The starting design is a helical minibinder of 77 residues, modelled against a helical portion of proline-serine-threonine phosphatase-interacting protein 2-like from Otomorpha. Its structures are predictions, and every effect on binding described here comes from calculation rather than experiment.

Target sequence: MEDFREKQKETRKKTEHQMDALHKQKATQYKKTIEFKKTYEQKCRDKEEAEQNMNRNATTSSVKQQEKLYSKTQQAKNSAEEADNMYNSNVCLLGKIREDGRNEYVKSM

Starting binder sequence: PNRRQRRQLRRIRRQLRRLLPILERQGASRMVISITRMLLRQADRMLADPKNNPDDGFFIGMMQYMVQMLQIIVAIN

Backbone model:
């Protein structure tokens, strides 16, 4: 008799704990995503500046300086591309957490 | 990556190697599985690089955060 009621209490308590933890995590995850977006946007600007700097110096700089600018531009391009991929993946995972949290709530009703 | 960053990357790689089979058993979406594998490739690529890169800390931070999100997904399902 009381064994069934105790299992019901345990199930409800676990569900409430999971929803509370998800809610607290959601705010933290959102703040981190915004921080990464700002850094990603800066990397895109750095890439554009490196490209412009390389173009401006194409005819006036030494071969050694041109090679340095090219290497810097390639590093900036690679960094921006990697940051873009990771930021987009981050947004996708955050969306999945929101979807899964919603489904878990419905299931607990 | 420097000595501390390499320890962080090895921990991230260990966590992802543990999470991937769990996610597969839970039937996680193709998107979640693809991201998990991409993070593993990123960790391996960074560990293979002998140079210290200015962006290593940024990418490690993003990967740590994404591991946390994958852990939440595992916990929900």
């Amino acid at each position: 008799m009381e064994d069934f009621r105790e299992k019901q209490k345990e199930t409800r308590k676990k569900t409430e704990h999971q929803m509370d933890a998800l809610h607290k995590q959601k705010a933290t995850q959102y703040k981190k995503t915004i921080e990464f977006k700002k850094t990603y946007e800066q990397k895109c600007r750095d890439k554009e500046e490196a490209e412009q700097n390389m173009n401006r110096n194409a005819t006036t700089s030494s071969v050694k300086q041109q090679e340095k600018l090219y290497s810097k531009t390639q590093q900036a391009k690679n960094s921006a591309e990697e940051a873009d991929n990771m930021y987009n993946s981050n947004v996708c995972l955050l969306g999945k957490i929101r979807e899964d949290g919603r489904n878990e709530y419905v299931k607990s009703m | 990556p420097n000595r501390r960053q390499r320890r962080q990357l090895r921990r991230i790689r260990r966590q992802l190697r543990r999470l991937l089979p769990i996610l597969e058993r839970q039937g996680a979406s193709r998107m979640v599985i693809s991201i998990t594998r991409m993070l593993l490739r990123q960790a391996d690529r960074m560990l293979a690089d002998p140079k210290n890169n200015p962006d290593d800390g940024f990418f490690i931070g993003m990967m740590q955060y994404m591991v946390q999100m994958l852990q939440i997904i595992v916990a929900i399902n």

The binder lays its third helix along the target. Near one end, binder Asp55 forms a salt bridge with target Lys43 and a hydrogen bond with Ser79. Binder Phe58, Phe59 and Met62 cover a patch that includes target Phe36, Ala83 and Met86, and binder Met66, Met69, Leu70, Ile72 and Ile73 continue the nonpolar stripe over target Leu93 and Ile97. The binder's second helix runs alongside, with Met31 against target Cys92, Ile35 against Ser89 and Leu93, and Arg45 paired with Glu82.

## Mutant 1

With Met66→Gln + Gln68→Met + Ile72→Val + Ile73→Arg, predicted binding is much weaker than for the starting design. No reliable pose emerges, so only the old contacts can guide us. Binder Met66 sits on target Met86, Ser89 and Leu93, while Ile72 and Ile73 both cover target Ile97; binder Gln68 has no consistent partner. Making the stripe more polar at two places and shortening it at another probably undermines the packing.

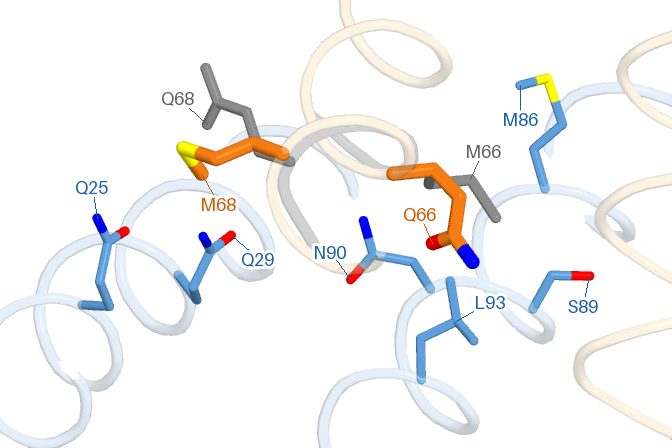
Met66→Gln and Gln68→Met are laid onto the earlier pose near target Gln29, Met86 and Leu93, with old side chains in gray, new ones in orange and target residues in blue. Each close-up shows one of several predicted models, with close polar atoms joined by dashes; some don't hold up in repeat predictions, and the text doesn't count them.

## Mutant 2

Arg45→Glu + Met66→Gln + Ile76→Met is expected to reduce affinity sharply, and again the binder cannot be placed with confidence. Binder Arg45 pairs with target Glu82, so a glutamate there could turn attraction into repulsion. Binder Ile76 lies at the far end, against target Asp100. The mutation shared with the previous mutant is Met66→Gln, which makes an amide among nonpolar side chains a suspect, without isolating it.

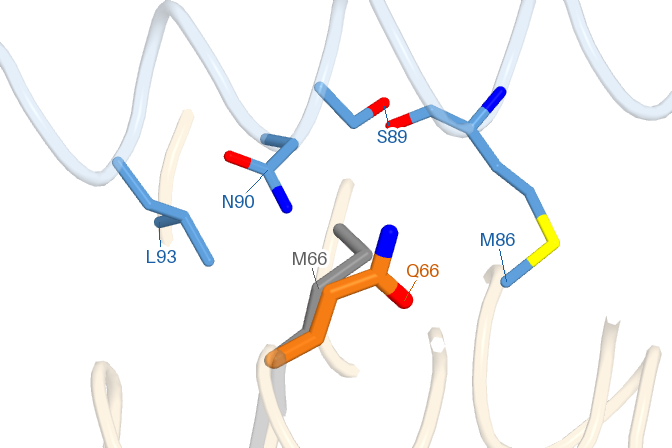
Met66→Gln is superimposed on the earlier pose beside target Met86, Ser89, Asn90 and Leu93.

## Mutant 3

The combination Leu39→Ile + Phe58→Trp + Ala75→Met is computed to be strongly unfavorable, and the starting design remains the running best. Binder Leu39 and Ala75 only graze the target, at Met86 and Gln18 respectively, whereas Phe58 nestles among target Phe36, Thr39, Lys43 and Ala83. An indole may be too large for that site, though there is no dependable model of the mutant to show it.

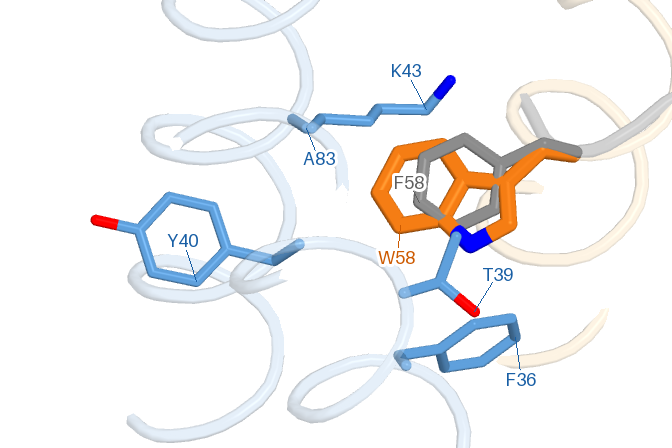
Phe58→Trp is placed on the earlier pose among target Phe36, Thr39, Tyr40, Lys43 and Ala83.

## Mutant 4

Gln42→Arg, on the binder's second helix, makes predicted binding stronger. The glutamine just brushes target Glu82. The arginine forms a salt bridge with it and also lies against target Met86. Arginine seems suited to this border between acidic and nonpolar surface, having a long aliphatic stem as well as a charged tip. This mutant becomes the running best.

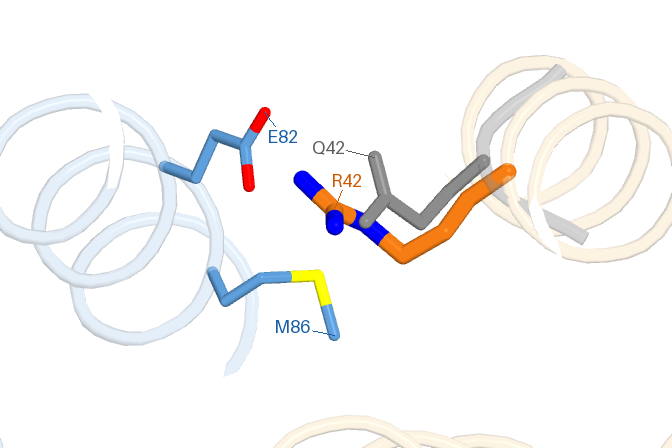
Gln42→Arg is shown with target Glu82 and Met86.

## Mutant 5

Gly61→Phe + Met63→Phe + Ile73→Gln leaves predicted binding about where it was. Binder Phe61 reaches target Gln29 and Lys32, where glycine only skimmed Phe36, and Phe63 rests more fully on target Met86. Binder Gln73 keeps target Ile97, gives up Lys96 and hydrogen bonds to Asp100. Elsewhere, binder Arg45 pairs with target Glu82 again, but Asp55 trades its Lys43 salt bridge for contacts with target Phe36 and Tyr40, and binder Met62 comes away from Phe36. Gains and losses may cancel, and none of these mutations is kept.

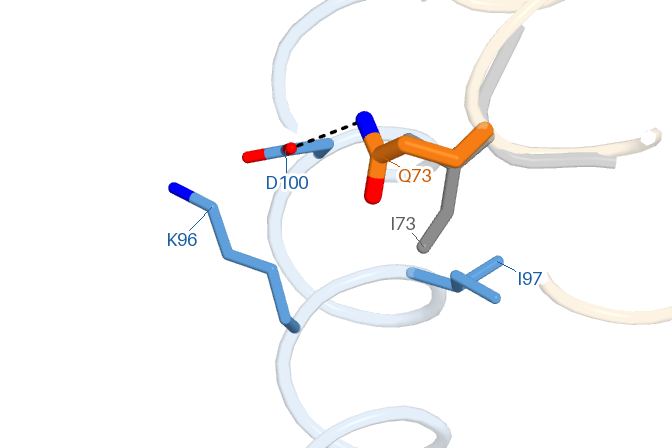
Ile73→Gln appears beside target Lys96, Ile97 and Asp100, with the old binder laid onto the new pose.

## Mutant 6

Ile76→Asn has no appreciable effect on computed affinity and is not retained. The isoleucine, near the binder's C terminus, lies against target Asp100 and Glu104; the asparagine makes only glancing contact with target Leu22 and Asp100. A hydrocarbon side chain against acidic residues apparently contributes little.

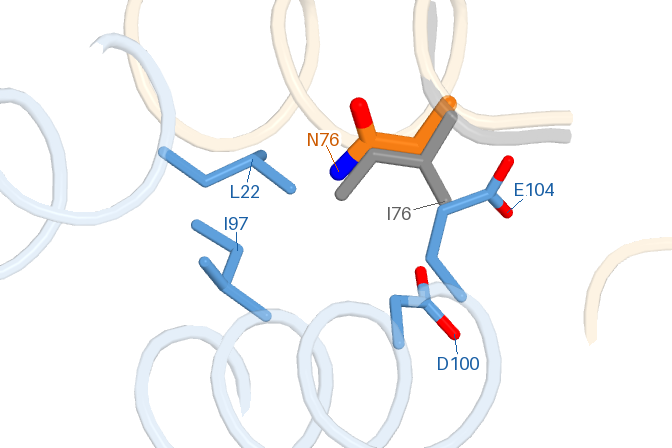
Ile76→Asn is shown near target Leu22, Ile97, Asp100 and Glu104.

## Mutant 7

Gly61→Ala is likewise computed to be neutral, so the running best stands. Binder Gly61 lightly touches target Phe36, and the alanine finds no lasting contact, while binder Leu39 and Met66 slip off target Met86. Alanine generally suits a helix better than glycine does, but no net benefit shows here.

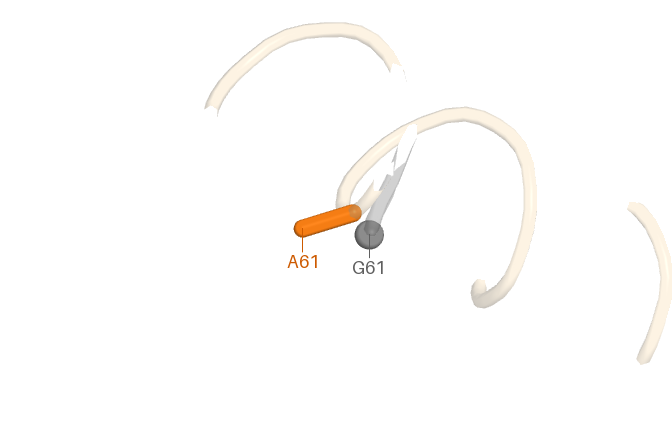
Gly61→Ala is shown alone, with no target residue close enough to be drawn.

## Mutant 8

Met38→Asn + Asp56→Tyr + Tyr65→Asn is expected to enhance affinity, and all three mutations enter the running best. Binder Tyr65 hydrogen bonds to target Gln29 and lies against Lys32 and Phe36. The smaller Asn65 retains those partners and adds a hydrogen bond to target Asn90, while binder Gln68 gains one to Gln29. This network of amides is a plausible source of the improvement, although it is not tested separately. Binder position 38 loses its contact with target Met86, as does Leu39, and binder Phe58 leaves target Ala83. Position 56 has no regular partner before or after.

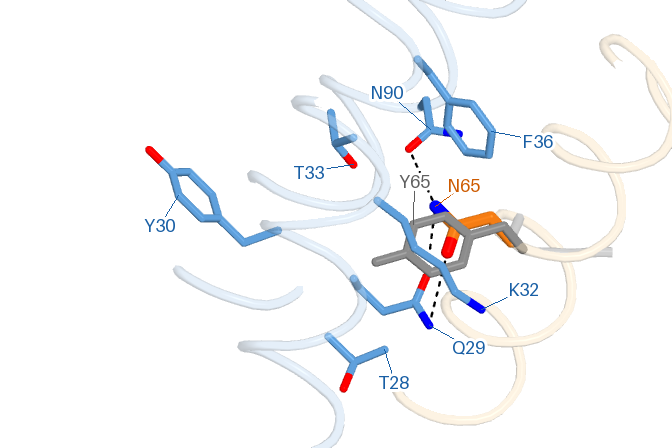
Tyr65→Asn is shown among target residues including Gln29, Lys32, Phe36 and Asn90.

## Mutant 9

Predicted binding is far weaker with Phe59→Asn + Met62→Tyr + Ile72→Gln, and the binder moves to a different pose. In the running best, binder Phe59 covers target Glu82, Ala83 and Met86, Met62 spans Phe36 and Met86, and Ile72 meets Gln25 and Ile97. Now binder Asn59 hydrogen bonds to target Lys26, Tyr62 lies by Leu22, His23 and Lys26, and Gln72 scarcely reaches Thr15. Binder Asp55 loses its hold on target Lys43 and Ser79. The likely reading is that the original site depends on these nonpolar side chains, and the new contacts are a poor substitute.

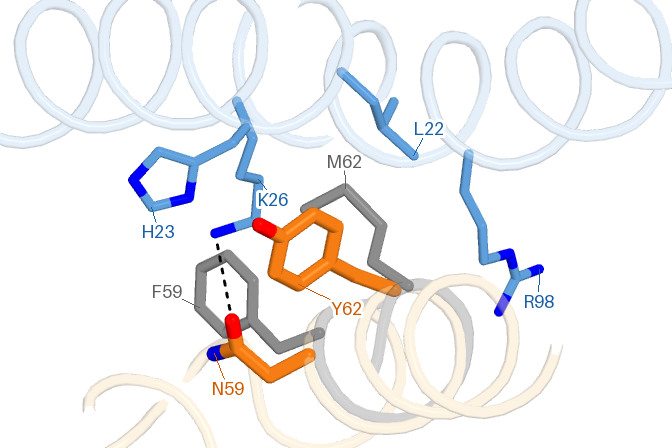
Met62→Tyr and Phe59→Asn are shown near target Leu22, His23, Lys26 and Arg98, with the old binder laid onto the new pose.

## Mutant 10

Leu70→Ile makes essentially no difference to predicted binding, and leucine stays. Either isomer rests on target Leu93. Binder Asp55 and Met62 pick up packing against target Lys43 and Tyr87 respectively, while binder Met66 loses Met86. The position seems to accept either shape of aliphatic side chain.

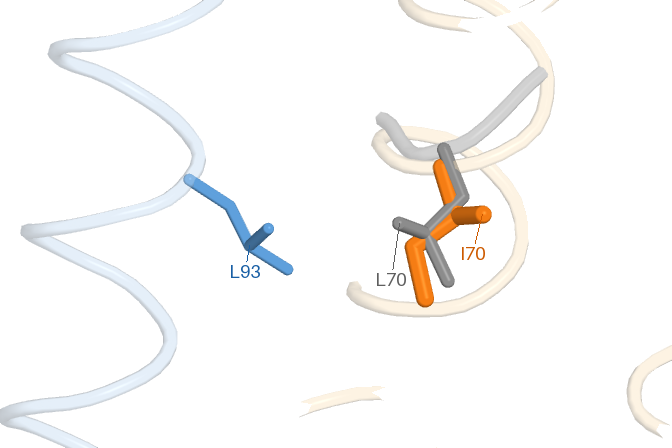
Leu70→Ile is shown against target Leu93.

## Mutant 11

Asn65→Val + Met66→Phe + Leu70→Ile is computed to be unfavorable. Binder Val65 still touches target Lys32 and Phe36 but cannot make the hydrogen bonds to Gln29 and Asn90. Binder Phe66 has the same partners as the methionine, yet Ile70 now hardly reaches target Leu93, and binder Phe59 and Met63 lose Ala83 and Met86 respectively. Since Leu70→Ile is neutral alone, suspicion falls on the missing hydrogen bonds, on a rigid ring displacing its neighbors, or on both.

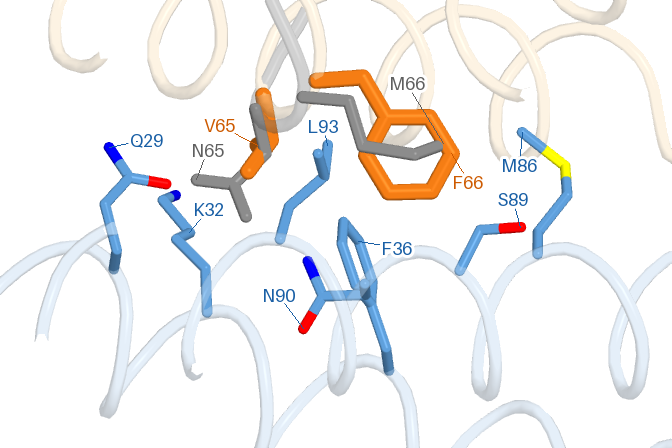
Met66→Phe and Asn65→Val are shown with target residues including Gln29, Phe36, Met86, Asn90 and Leu93.

## Mutant 12

Phe58→His + Met66→Phe + Ile73→Leu is expected to reduce affinity greatly. Binder Phe58 lies against target Phe36, Thr39 and Lys43, of which the smaller, more polar histidine keeps only Thr39. Binder Phe66 and Leu73 preserve their predecessors' contacts, but Phe59 again loses target Ala83, and Arg42 and Met63 lose Met86. The recurring losses hint that Phe66 disturbs nearby packing, with poorer coverage by His58 perhaps adding to the cost.

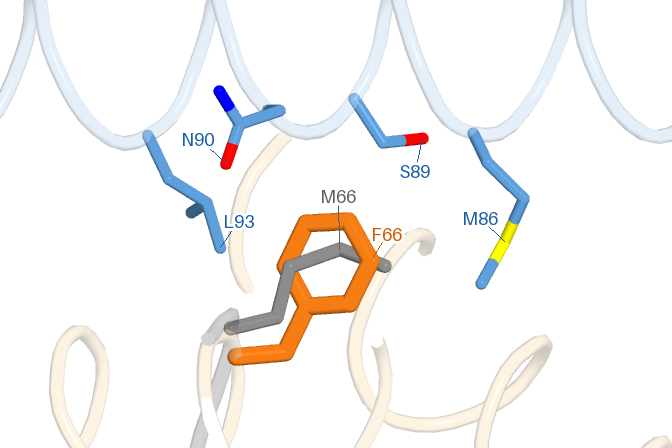
Met66→Phe is shown against target Met86, Ser89, Asn90 and Leu93.

## Mutant 13

Predicted binding is stronger with Arg18→Thr + Asp49→Asn + Gly61→Ala + Ile76→Ser, which becomes the running best. Binder positions 18, in the first helix, and 49, in a loop, stay clear of the target throughout. Binder Ser76 gives up the isoleucine's contacts with target Leu22 and Asp100, while Ala61 now settles on target Phe36. Binder Asp55 adds packing against target Lys43, and Met62 gains Tyr87 and a backbone hydrogen bond to Asn90. The helix may be slightly better seated, but Gly61→Ala was neutral alone in an earlier background, and the contacts do not single out a cause.

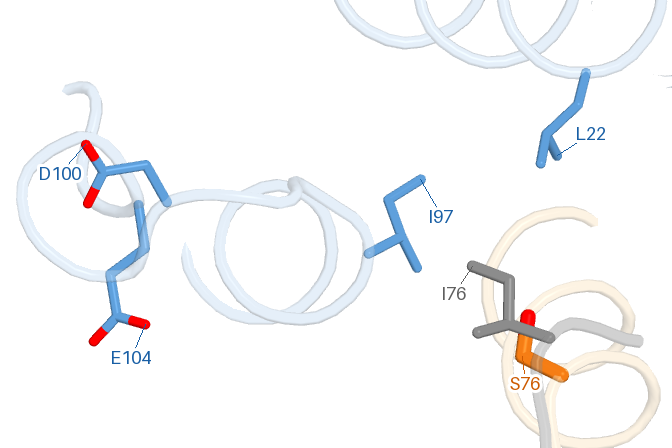
Ile76→Ser is shown near target Leu22, Ile97, Asp100 and Glu104.

## Mutant 14

With Arg42→Met, computed affinity is about the same, and the arginine is kept. Binder Met42 lies against target Glu82 and Met86 without a salt bridge, but binder Arg45 takes over the pairing with Glu82; binder Met62 loses target Tyr87. This suggests that the advantage of Arg42 over glutamine comes partly from packing, and that a neighbor can supply the charge.

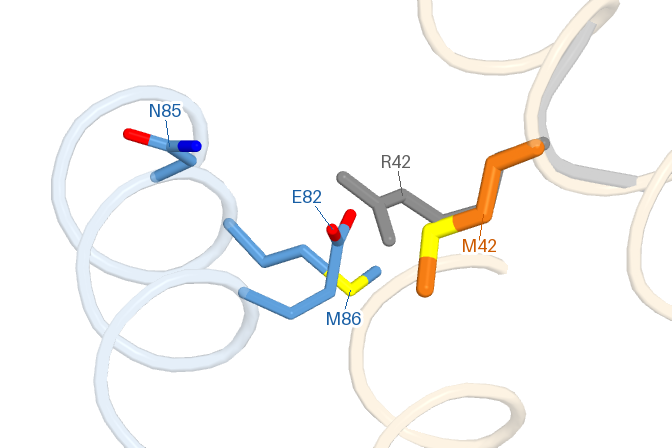
Arg42→Met is shown with target Glu82, Asn85 and Met86.

## Mutant 15

Ile35→Glu + Leu70→Val + Ile72→Phe is computed to be highly unfavorable, and yields no trustworthy pose. In the running best, binder Ile35 and Leu70 both cover target Leu93, and Ile72 sits against Gln25 and Ile97. A carboxylate beside Leu93 could be costly to bury, valine may fall short of it, and phenylalanine may crowd its site, but these possibilities cannot be separated.

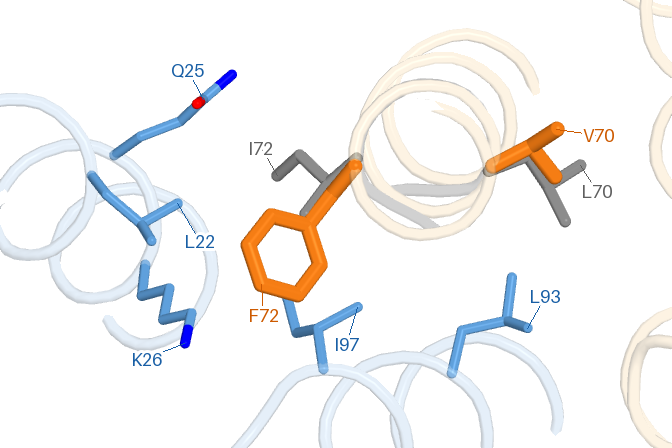
Ile72→Phe and Leu70→Val are laid onto the earlier pose near target Leu22, Gln25, Lys26, Leu93 and Ile97.

## Mutant 16

For Phe59→Arg + Met62→Gln + Met66→Phe + Leu70→Ile, predicted binding is weaker. Binder Arg59 touches target Glu82 without forming a salt bridge, and abandons Ala83 and Met86. Binder Gln62 keeps target Phe36 and Met86 but loses Tyr87 and the backbone bond to Asn90. Binder Phe66 retains the methionine's partners, while Ile70 again only grazes target Leu93. Binder Val32 moves onto Leu93, but Ala61 leaves target Phe36 and Asn65 loses its bond to Asn90. Polar side chains over the nonpolar center probably account for part of the decline.

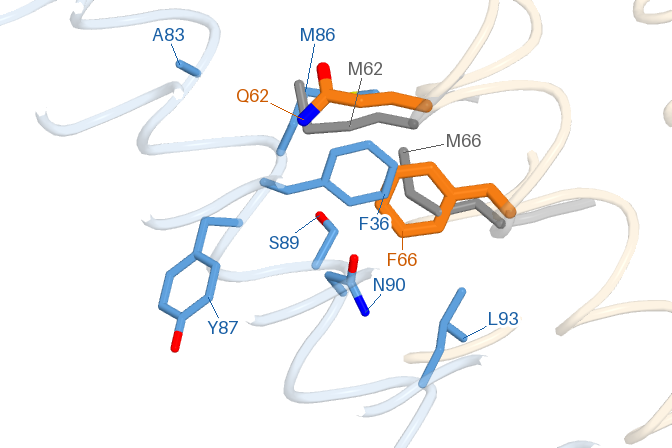
Met66→Phe and Met62→Gln are shown with target residues including Phe36, Met86, Tyr87, Asn90 and Leu93.

## The final design and what the target favors

The best design overall is mutant 13, whose predicted binding is much stronger than that of the start, with a confidently modelled interface. It carries Arg18→Thr + Met38→Asn + Gln42→Arg + Asp49→Asn + Asp56→Tyr + Gly61→Ala + Tyr65→Asn + Ile76→Ser.

Final binder sequence: PNRRQRRQLRRIRRQLRTLLPILERQGASRMVISITRNLLRRADRMLANPKNNPDYGFFIAMMQNMVQMLQIIVASN

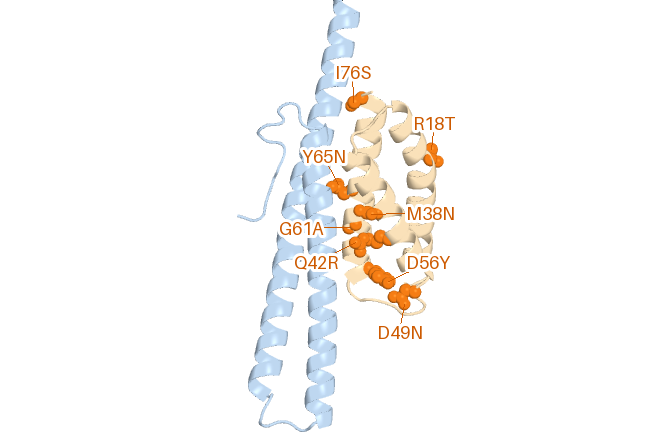
The final complex is shown with the target in pale blue, the binder in pale orange and side chains that differ from the start as orange spheres.

The predictions favor a continuous nonpolar stripe over target Phe36, Met86, Leu93 and Ile97. On the binder, that means phenylalanine at 58 and 59, flexible methionine at 62, 66 and 69, and aliphatic side chains at 35, 70 and 72. Around it, they favor matched polar groups: binder Asp55 facing target Lys43 and Ser79, and Asn65 and Gln68 hydrogen bonding to target Gln29, with Asn65 also reaching Asn90. Binder position 42 suits a long side chain that reaches target Met86, with an arginine there or at 45 to meet Glu82. Binder positions 61 and 76 are more forgiving, and 76 need not be hydrophobic.

The things to avoid are polar or charged residues in the middle of the stripe and larger rings in place of its existing side chains. Every mutant that replaces binder Phe58, Phe59, Met62 or Met66 is predicted to bind more weakly, although always in the company of other mutations, so the evidence argues for preserving that core as a group and refining its edges.